An arginine projects from a helix of the ribosome assembly RNA-binding protein YhbY, from Gammaproteobacteria, with small alanines and a glutamate around it. This surface is the target of a 120-residue nanobody. Every structure and binding effect here is computed, and none should be taken as a laboratory measurement.

Target sequence: MELSERQKRYLRALGHRLQPVVRLGAAGASEAVVQELDRALAHHELLKVKVRAADRRQRDALLARLCEATGAALVLRIGHTALLYRPRPEDPRIKLPPP

Starting nanobody: QVQLQESGGGLVQPGGSLRLSCAASGSVSSIGSVGWYRQDPGKGRELVALITKSGDTYYAGSVKGRFTISRDNAKNTVYLEMSSLKPEDTAVYYCNALVRVSPRKRRFFWGQGTQVTVSS

Computed backbone of the complex, before any changes:
Amino acid sequence: MELSERQKRYLRALGHRLQPVVRLGAAGASEAVVQELDRALAHHELLKVKVRAADRRQRDALLARLCEATGAALVLRIGHTALLYRPRPEDPRIKLPPP
Amino acid sequence: QVQLQESGGGLVQPGGSLRLSCAASGSVSSIGSVGWYRQDPGKGRELVALITKSGDTYYAGSVKGRFTISRDNAKNTVYLEMSSLKPEDTAVYYCNALVRVSPRKRRFFWGQGTQVTVSS
């Protein structure tokens, strides 16, 4: 899914104080981890994940795989934490501003 | 039905090279990210290399500089080129691919595994 810069700024502000609800190890992106993340996204729509990785490249590759697997958009990436967004298909809880 | 077919394993001497292939077939228009994992008997699977749909790569420290992952999207195939092989690289190698199974759903599929043995 694609988000405008306006929409990303809105989501960053909304997610600023959130705590990570899913944690991934370096072996990450297993089917079990994806199922856990999928369930959490269905419930929260906007959430943080913490990615335990040896370096930036590992983190980014694992995040890319997680976003691909769940359909989530990457809103923000800082250190070992990423803010992910996936709206409910028919009744989003979070009301995005216009693009 | 989606199937992943690994090939290219075998017996090789230390210092040798092998090229593993993972080809997706069946109801597949394209594959997403692919990871190569390896497994010793009685142990869990270890991520060895990963390539994203866009071509970004990851390598485990134990294989960095010796293994290269690449993809041929036209053939729905991912390769693991292994050089300077060591006895500790001996394992069953599995590919794990994320495949789009419907417009809104993606699933992981595993191959059946291919044995790599590095031995004098």

Numbering runs sequentially along each chain and follows no antibody scheme. The arginine is the target's Arg65, which at the start hydrogen-bonds with binder Ser33, Tyr37 and Asn96 and lies against binder Leu50 and Phe108. Each variant carries replacements in the nanobody and is compared with the parent, the best design up to that point.

S33Q replaces a CDR1 serine that rests against target Arg65 and hydrogen-bonds to both it and Glu68. With S33Q applied, predicted binding to the target is greatly reduced. No reliable pose emerges. Glutamine can also form hydrogen bonds, but it is probably too long for the space the serine occupies. The starting design remains the parent.

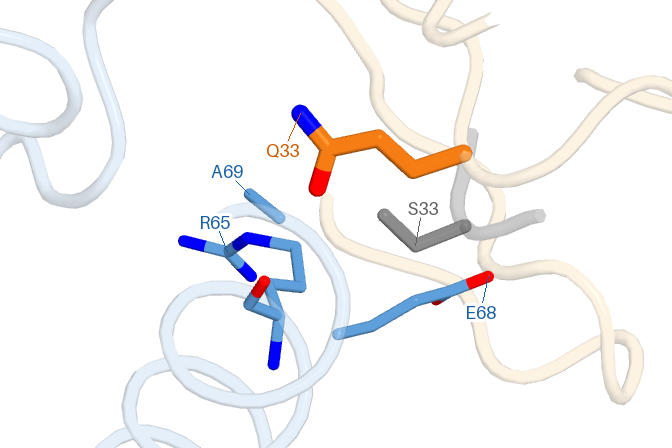
S33Q is shown with the old side chain in gray, the new one in orange, and target Arg65, Glu68 and Ala69 in blue. Throughout, dashed lines are the polar contacts of just the one model drawn; the text follows the consensus of the predictions, so the two can differ.

T52S/R104Y alters CDR2 Thr52, which touches target Ala61, and CDR3 Arg104, which has no steady partner. The modelled affinity conferred by the pair roughly equals that of the parent. Neither new residue keeps a contact with the target, and binder Ser33 loses a hydrogen bond to target Glu68. The lost contacts seem to matter little, and the pair is not carried forward.

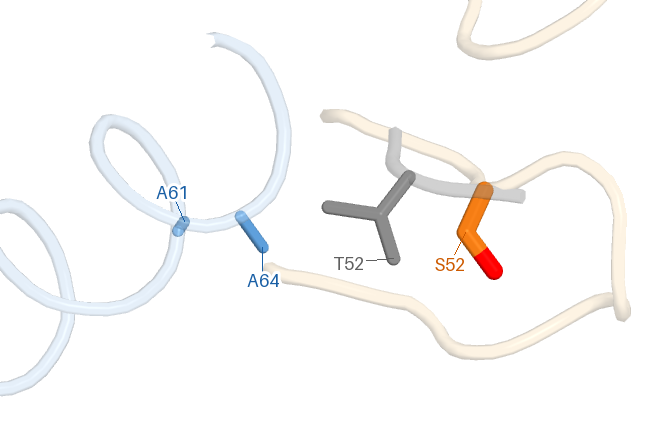
T52S is shown beside target Ala61 and Ala64.

T52L/L98Y changes the same threonine along with CDR3 Leu98, which lies against target Glu68 and Ala69. With these replacements, the binder is predicted to grip the target better, and this variant becomes the parent. The pose shifts: Leu52 meets target Ala64 and Glu68, and Tyr98 covers Ala69. Binder Lys53 gains a backbone hydrogen bond to Glu68, while binder Ser33 and Arg106 each lose a contact there. Binder Tyr58 moves its packing from target Gln58 to Asp60 and Ala64. A larger nonpolar side chain at 52 plausibly suits the alanine-rich helix, though neither replacement is tested alone.

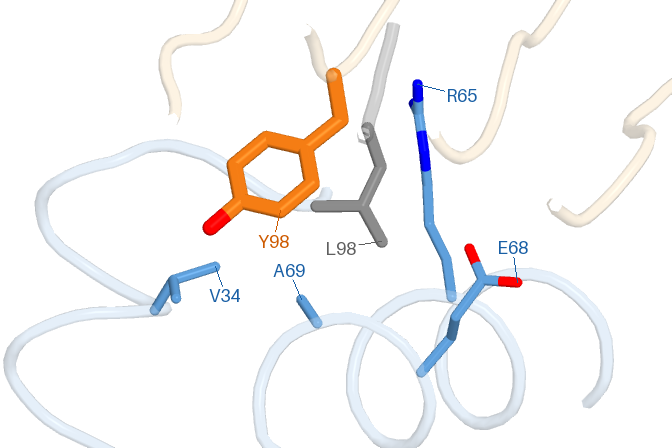
L98Y is shown with target Val34, Arg65, Glu68 and Ala69.

L50Y/F108M replaces CDR2 Leu50, seated on target Ala61 and Arg65, and CDR3 Phe108, which spans target Ala29, Ser30, Glu31, Val34 and Arg65. Computed for this pair: much weaker binding to the target. The nanobody cannot be placed with confidence. Tyrosine may crowd the helix, or methionine may fill the ring's place poorly.

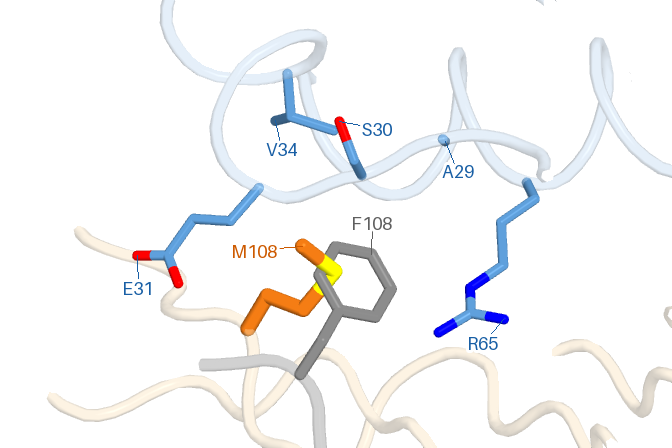
F108M is shown among target Ala29, Ser30, Glu31, Val34 and Arg65.

S33D/Y98V changes the serine bonded to target Arg65 and Glu68 and the tyrosine over Ala69. With both applied, binding is expected to fall sharply. The model settles on no dependable arrangement. Aspartate would bring negative charge near Glu68, and the short valine may fail to reach Ala69.

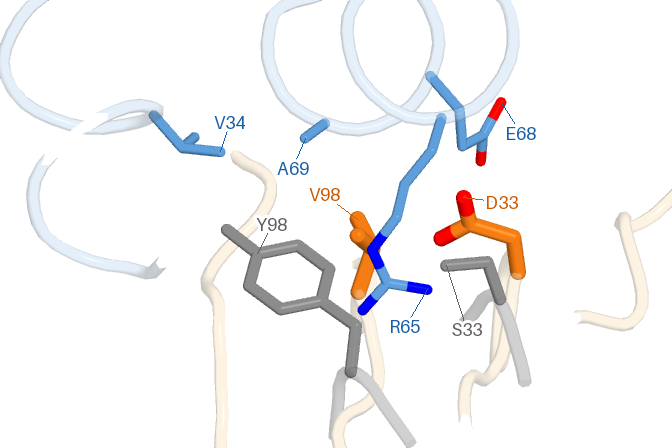
S33D/Y98V is shown with target Val34, Arg65, Glu68 and Ala69.

K53S/Y98L replaces CDR2 Lys53, whose backbone bonds to target Glu68, and returns the tyrosine on Ala69 to leucine. The predicted affinity about matches that of the parent, which is retained. Binder Ser53 and Ser33 both hydrogen-bond to Glu68, and Leu98 touches Glu68 and Ala69, while binder Leu52 and Tyr58 give up some of their earlier packing. Gains and losses may cancel, and tyrosine at 98 appears dispensable, at least alongside Ser53.

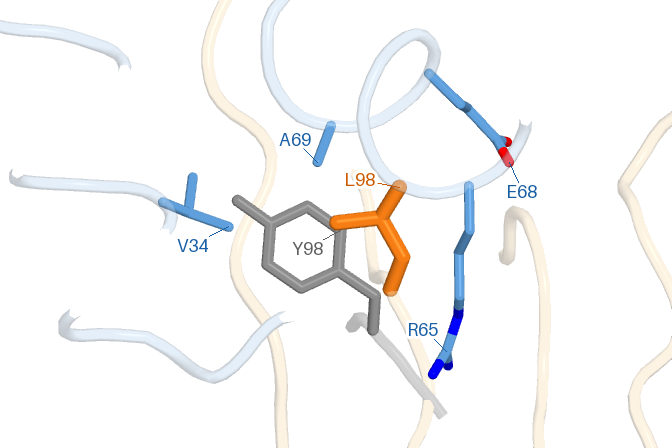
Y98L is shown near target Val34, Arg65, Glu68 and Ala69.

S33D/K53Y again replaces the serine on target Arg65 and Glu68, now together with the lysine bonded to Glu68. With this pair, the modelled binder grips the target far worse. Tyr53 preserves the backbone bond. Asp33 forms a salt bridge with Arg65 but also sits close to the negative Glu68. Repulsion there, with the loss of the serine's hydrogen bonds, may outweigh the bridge, a reading that fits both aspartate variants.

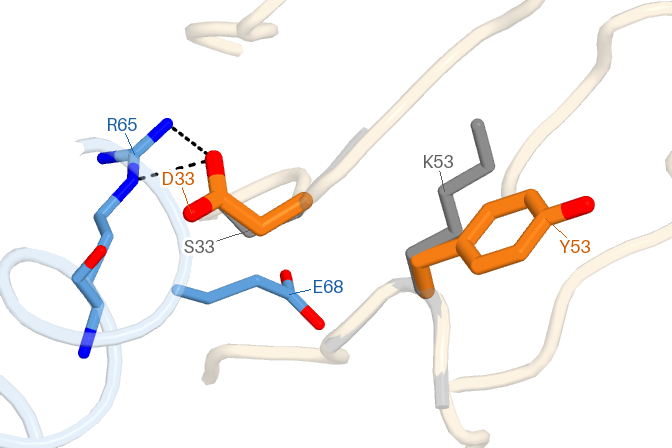
S33D/K53Y is shown beside target Arg65 and Glu68.

F108R exchanges only the ring that lies across target Ala29 to Glu31, Val34 and Arg65. Computed for F108R: far weaker binding to the target. The nanobody adopts a different pose, with Arg108 hydrogen-bonded to the backbone of target Thr70. A long, positive side chain is probably hard to accommodate in the original site next to Arg65.

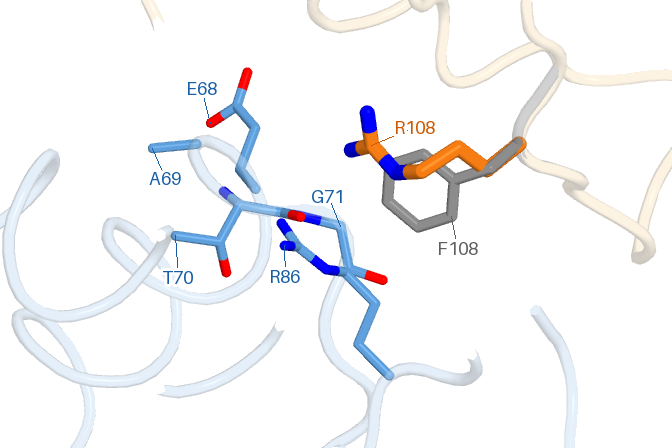
F108R is shown with target Glu68, Ala69, Thr70, Gly71 and Arg86, the old binder laid onto the new pose.

K53P/F108H alters that same ring and the lysine whose backbone meets target Glu68. With these applied, predicted binding is severely reduced. No trustworthy pose results. Proline lacks the backbone hydrogen needed to donate a bond to Glu68, and histidine offers a smaller ring, so either could contribute.

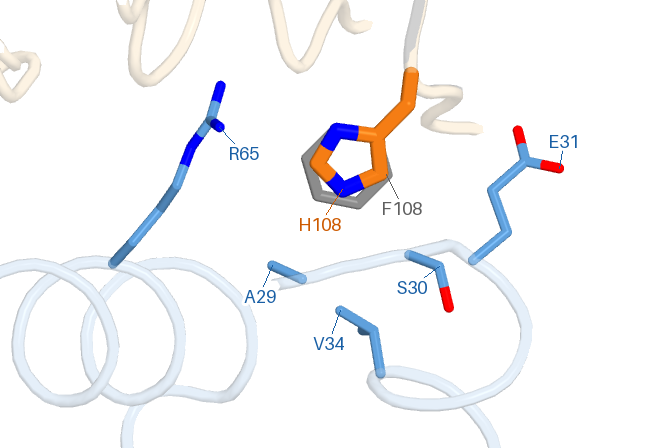
F108H is shown with target Ala29 to Glu31, Val34 and Arg65, the variant laid onto the parent's pose.

L50M/N96Y changes Leu50, which touches target Ala61 and Arg65, and CDR3 Asn96, which hydrogen-bonds to Arg65. The computed affinity trails that of the parent by a wide margin. The binder's position is too uncertain to read contacts from. A bulky tyrosine in place of asparagine may disrupt the bonds around Arg65, although methionine could share the blame.

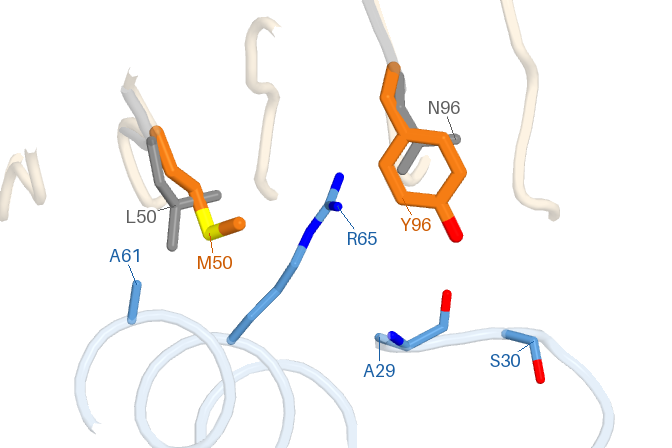
L50M/N96Y is shown with target Ala29, Ser30, Ala61 and Arg65, the variant laid onto the parent's pose.

L52K/R107Y replaces the leucine against target Ala64 and Glu68, and CDR3 Arg107, which forms a salt bridge with target Glu31. With this pair, the binder is predicted to hold the target much less well. It finds no convincing placement. Tyrosine cannot keep the salt bridge, and lysine may cover Ala64 less well than leucine, even with Glu68 nearby.

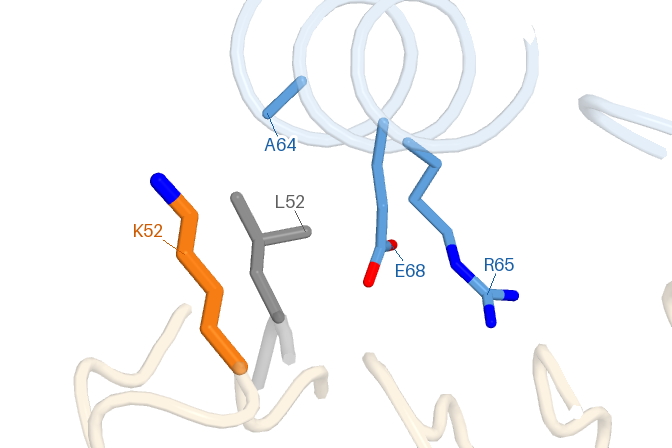
L52K is shown beside target Ala64, Arg65 and Glu68.

R106F replaces a CDR3 arginine that only grazes target Glu31. Computed for R106F: tighter binding to the target, so the replacement joins the parent. Phe106 also just brushes Glu31, and the contact gained is elsewhere, between binder Lys64 and target Arg57. The contacts do not readily explain the improvement.

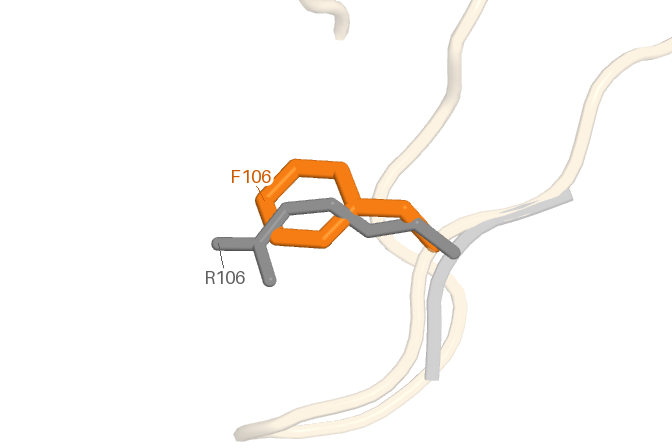
R106F is shown with no target residue near enough to be drawn.

Y59N/F108E changes CDR2 Tyr59, which scarcely reaches target Arg57, and the ring spanning target Ala29 to Glu31, Val34 and Arg65. With both applied, modelled binding is enhanced, and this variant is the new parent. Asn59 stays marginal. Glu108 lies against Ser30 and Glu31, keeps the backbone bond to Glu31, and adds a side-chain hydrogen bond to that residue's backbone. Binder Tyr37 gains contact with target Ala27 and binder Leu52 with Arg65, while binder Ser33 loses its backbone bond to Glu68. Target Glu31 lies at the start of a helix, where exposed backbone NH groups can welcome a carboxylate. That may explain why one glutamate suits a place beside another, though F108E is not tested alone.

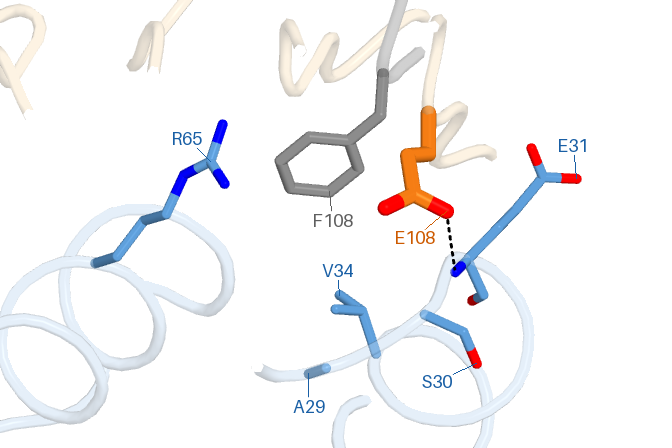
F108E is shown among target Ala29, Ser30, Glu31, Val34 and Arg65.

L50I/E108G changes the leucine on target Ala61 and Arg65 and the glutamate on Ser30 and Glu31. The predicted affinity falls far short of the parent's. Ile50 keeps the same partners, but Gly108 hardly reaches Glu31. The pose shifts, and binder Leu52 and Ser54 lose contact with target Glu68. Removal of the glutamate side chain is the likelier cause, but isoleucine's different branching may also count.

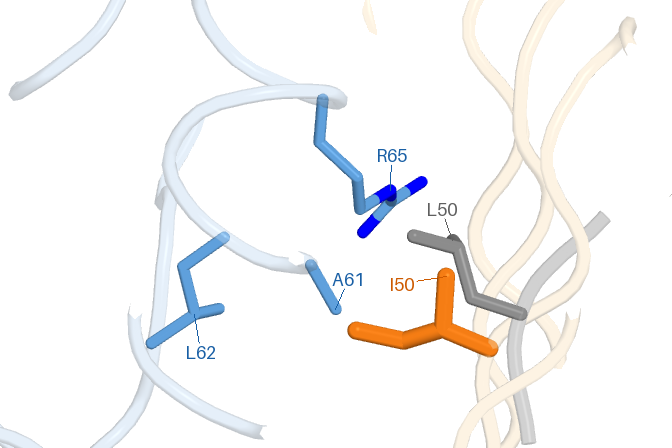
L50I is shown with target Ala61, Leu62 and Arg65.

V34T replaces the binder's own Val34, a CDR1 residue in only glancing contact with target Arg65. With V34T, the binder is expected to grip the target worse. Thr34 is just as peripheral, but binder Tyr37 loses its bond to target Ala27 and binder Phe106 its packing against Glu31, while contacts appear at target Asp55, Gln58 and Asp60. The effect is probably indirect, with the polar side chain perhaps altering how the loops are supported.

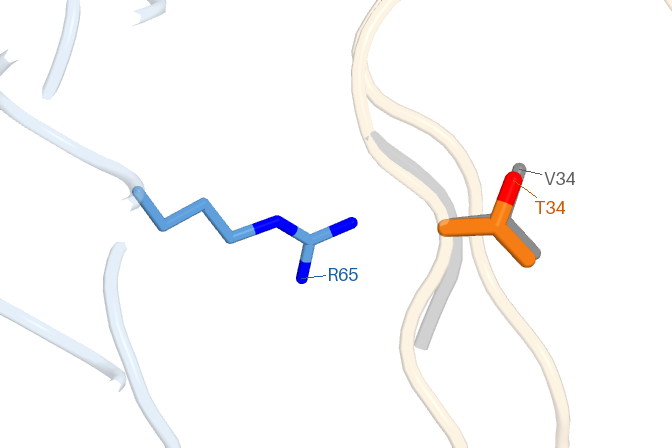
The binder's V34T is shown near target Arg65.

F106R/E108F restores two starting residues. In the current parent, Phe106 has come to lie against target Glu31, Val34 and Ala69, with a backbone bond to Gln35, while Glu108 holds Ser30 and Glu31. Computed for the reversal: much weaker binding to the target. Phe108 recovers its broad contacts, but Arg106 has no steady partner, and binder Tyr98 loses a bond to the backbone of target Ala29. Asn59 is still present, which suggests that it cannot sustain the gains without the Phe106 and Glu108 pair.

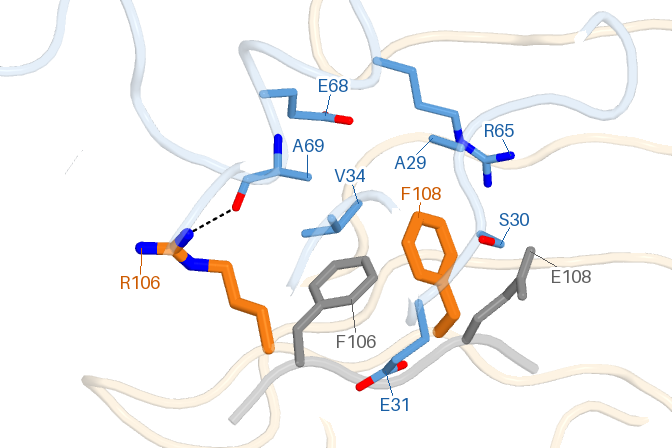
F106R/E108F is shown with target Ala29 to Glu31, Val34, Arg65, Glu68 and Ala69.

S33H/L50V replaces the serine hydrogen-bonded to target Arg65 and the leucine against Ala61 and Arg65. With these applied, predicted binding drops steeply, and the parent stands. The model yields no secure pose. Histidine may be too large at 33, as glutamine seems to be, and valine may be too short at 50.

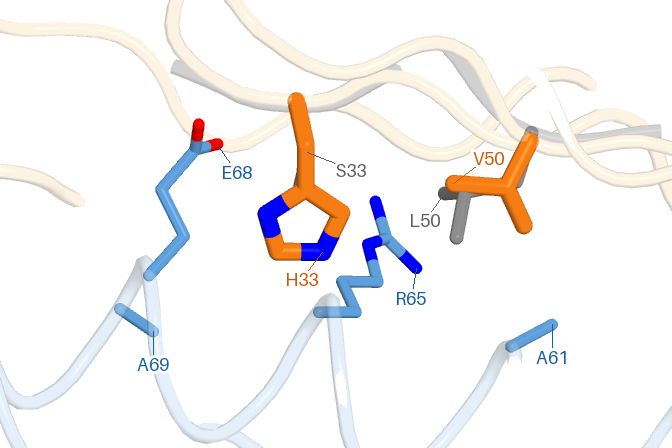
S33H/L50V is shown with target Ala61, Arg65, Glu68 and Ala69, the variant laid onto the parent's pose.

The best design overall carries T52L/Y59N/L98Y/R106F/F108E. It is predicted to bind far better than the starting nanobody, and its interface is modelled with confidence.

Final sequence: QVQLQESGGGLVQPGGSLRLSCAASGSVSSIGSVGWYRQDPGKGRELVALILKSGDTYNAGSVKGRFTISRDNAKNTVYLEMSSLKPEDTAVYYCNAYVRVSPRKFREFWGQGTQVTVSS

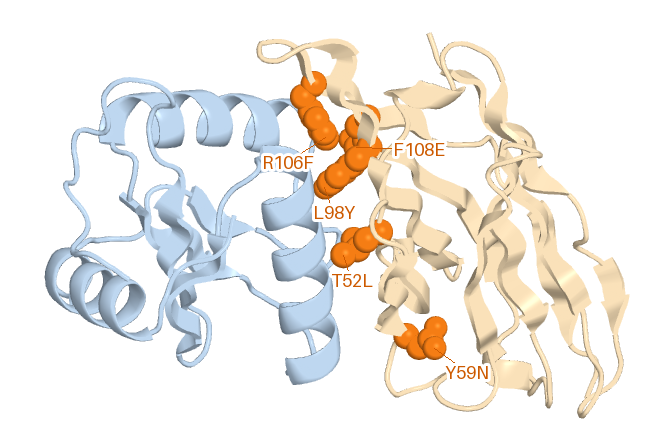
The whole final complex is shown with the target in pale blue, the binder in pale orange, and the side chains that differ from the start as orange spheres.

The predictions favor a binder that surrounds target Arg65 with neutral hydrogen-bonding residues, namely Ser33, Tyr37 and Asn96. They favor nonpolar cover for the neighboring alanines, with binder Leu50, Leu52 and Tyr58 over target Ala61 and Ala64, and tyrosine, or perhaps leucine, at 98 over Ala69. Target Glu68 takes its hydrogen bonds from the binder's backbone at 53 and 54. Toward the other helix, the preferred combination is an aromatic ring at 106 against target Val34 and Ala69 and a glutamate at 108 bonded to the backbone of target Glu31. Binder Arg107 and Arg100 add salt bridges to target Glu31 and Asp38, respectively.

The clearest things to avoid, each modelled alone, are glutamine at binder position 33, arginine at 108 and, less severely, threonine at 34. Paired replacements give less certain warnings against aspartate or histidine at 33, departures from leucine at 50, lysine at 52, proline at 53, bulk at 96, valine at 98, loss of the arginine at 107, and methionine, histidine or glycine at 108. Where opposite charges sit as close as target Arg65 and Glu68, the predictions favor a small, neutral partner over one that attracts the first and repels the second.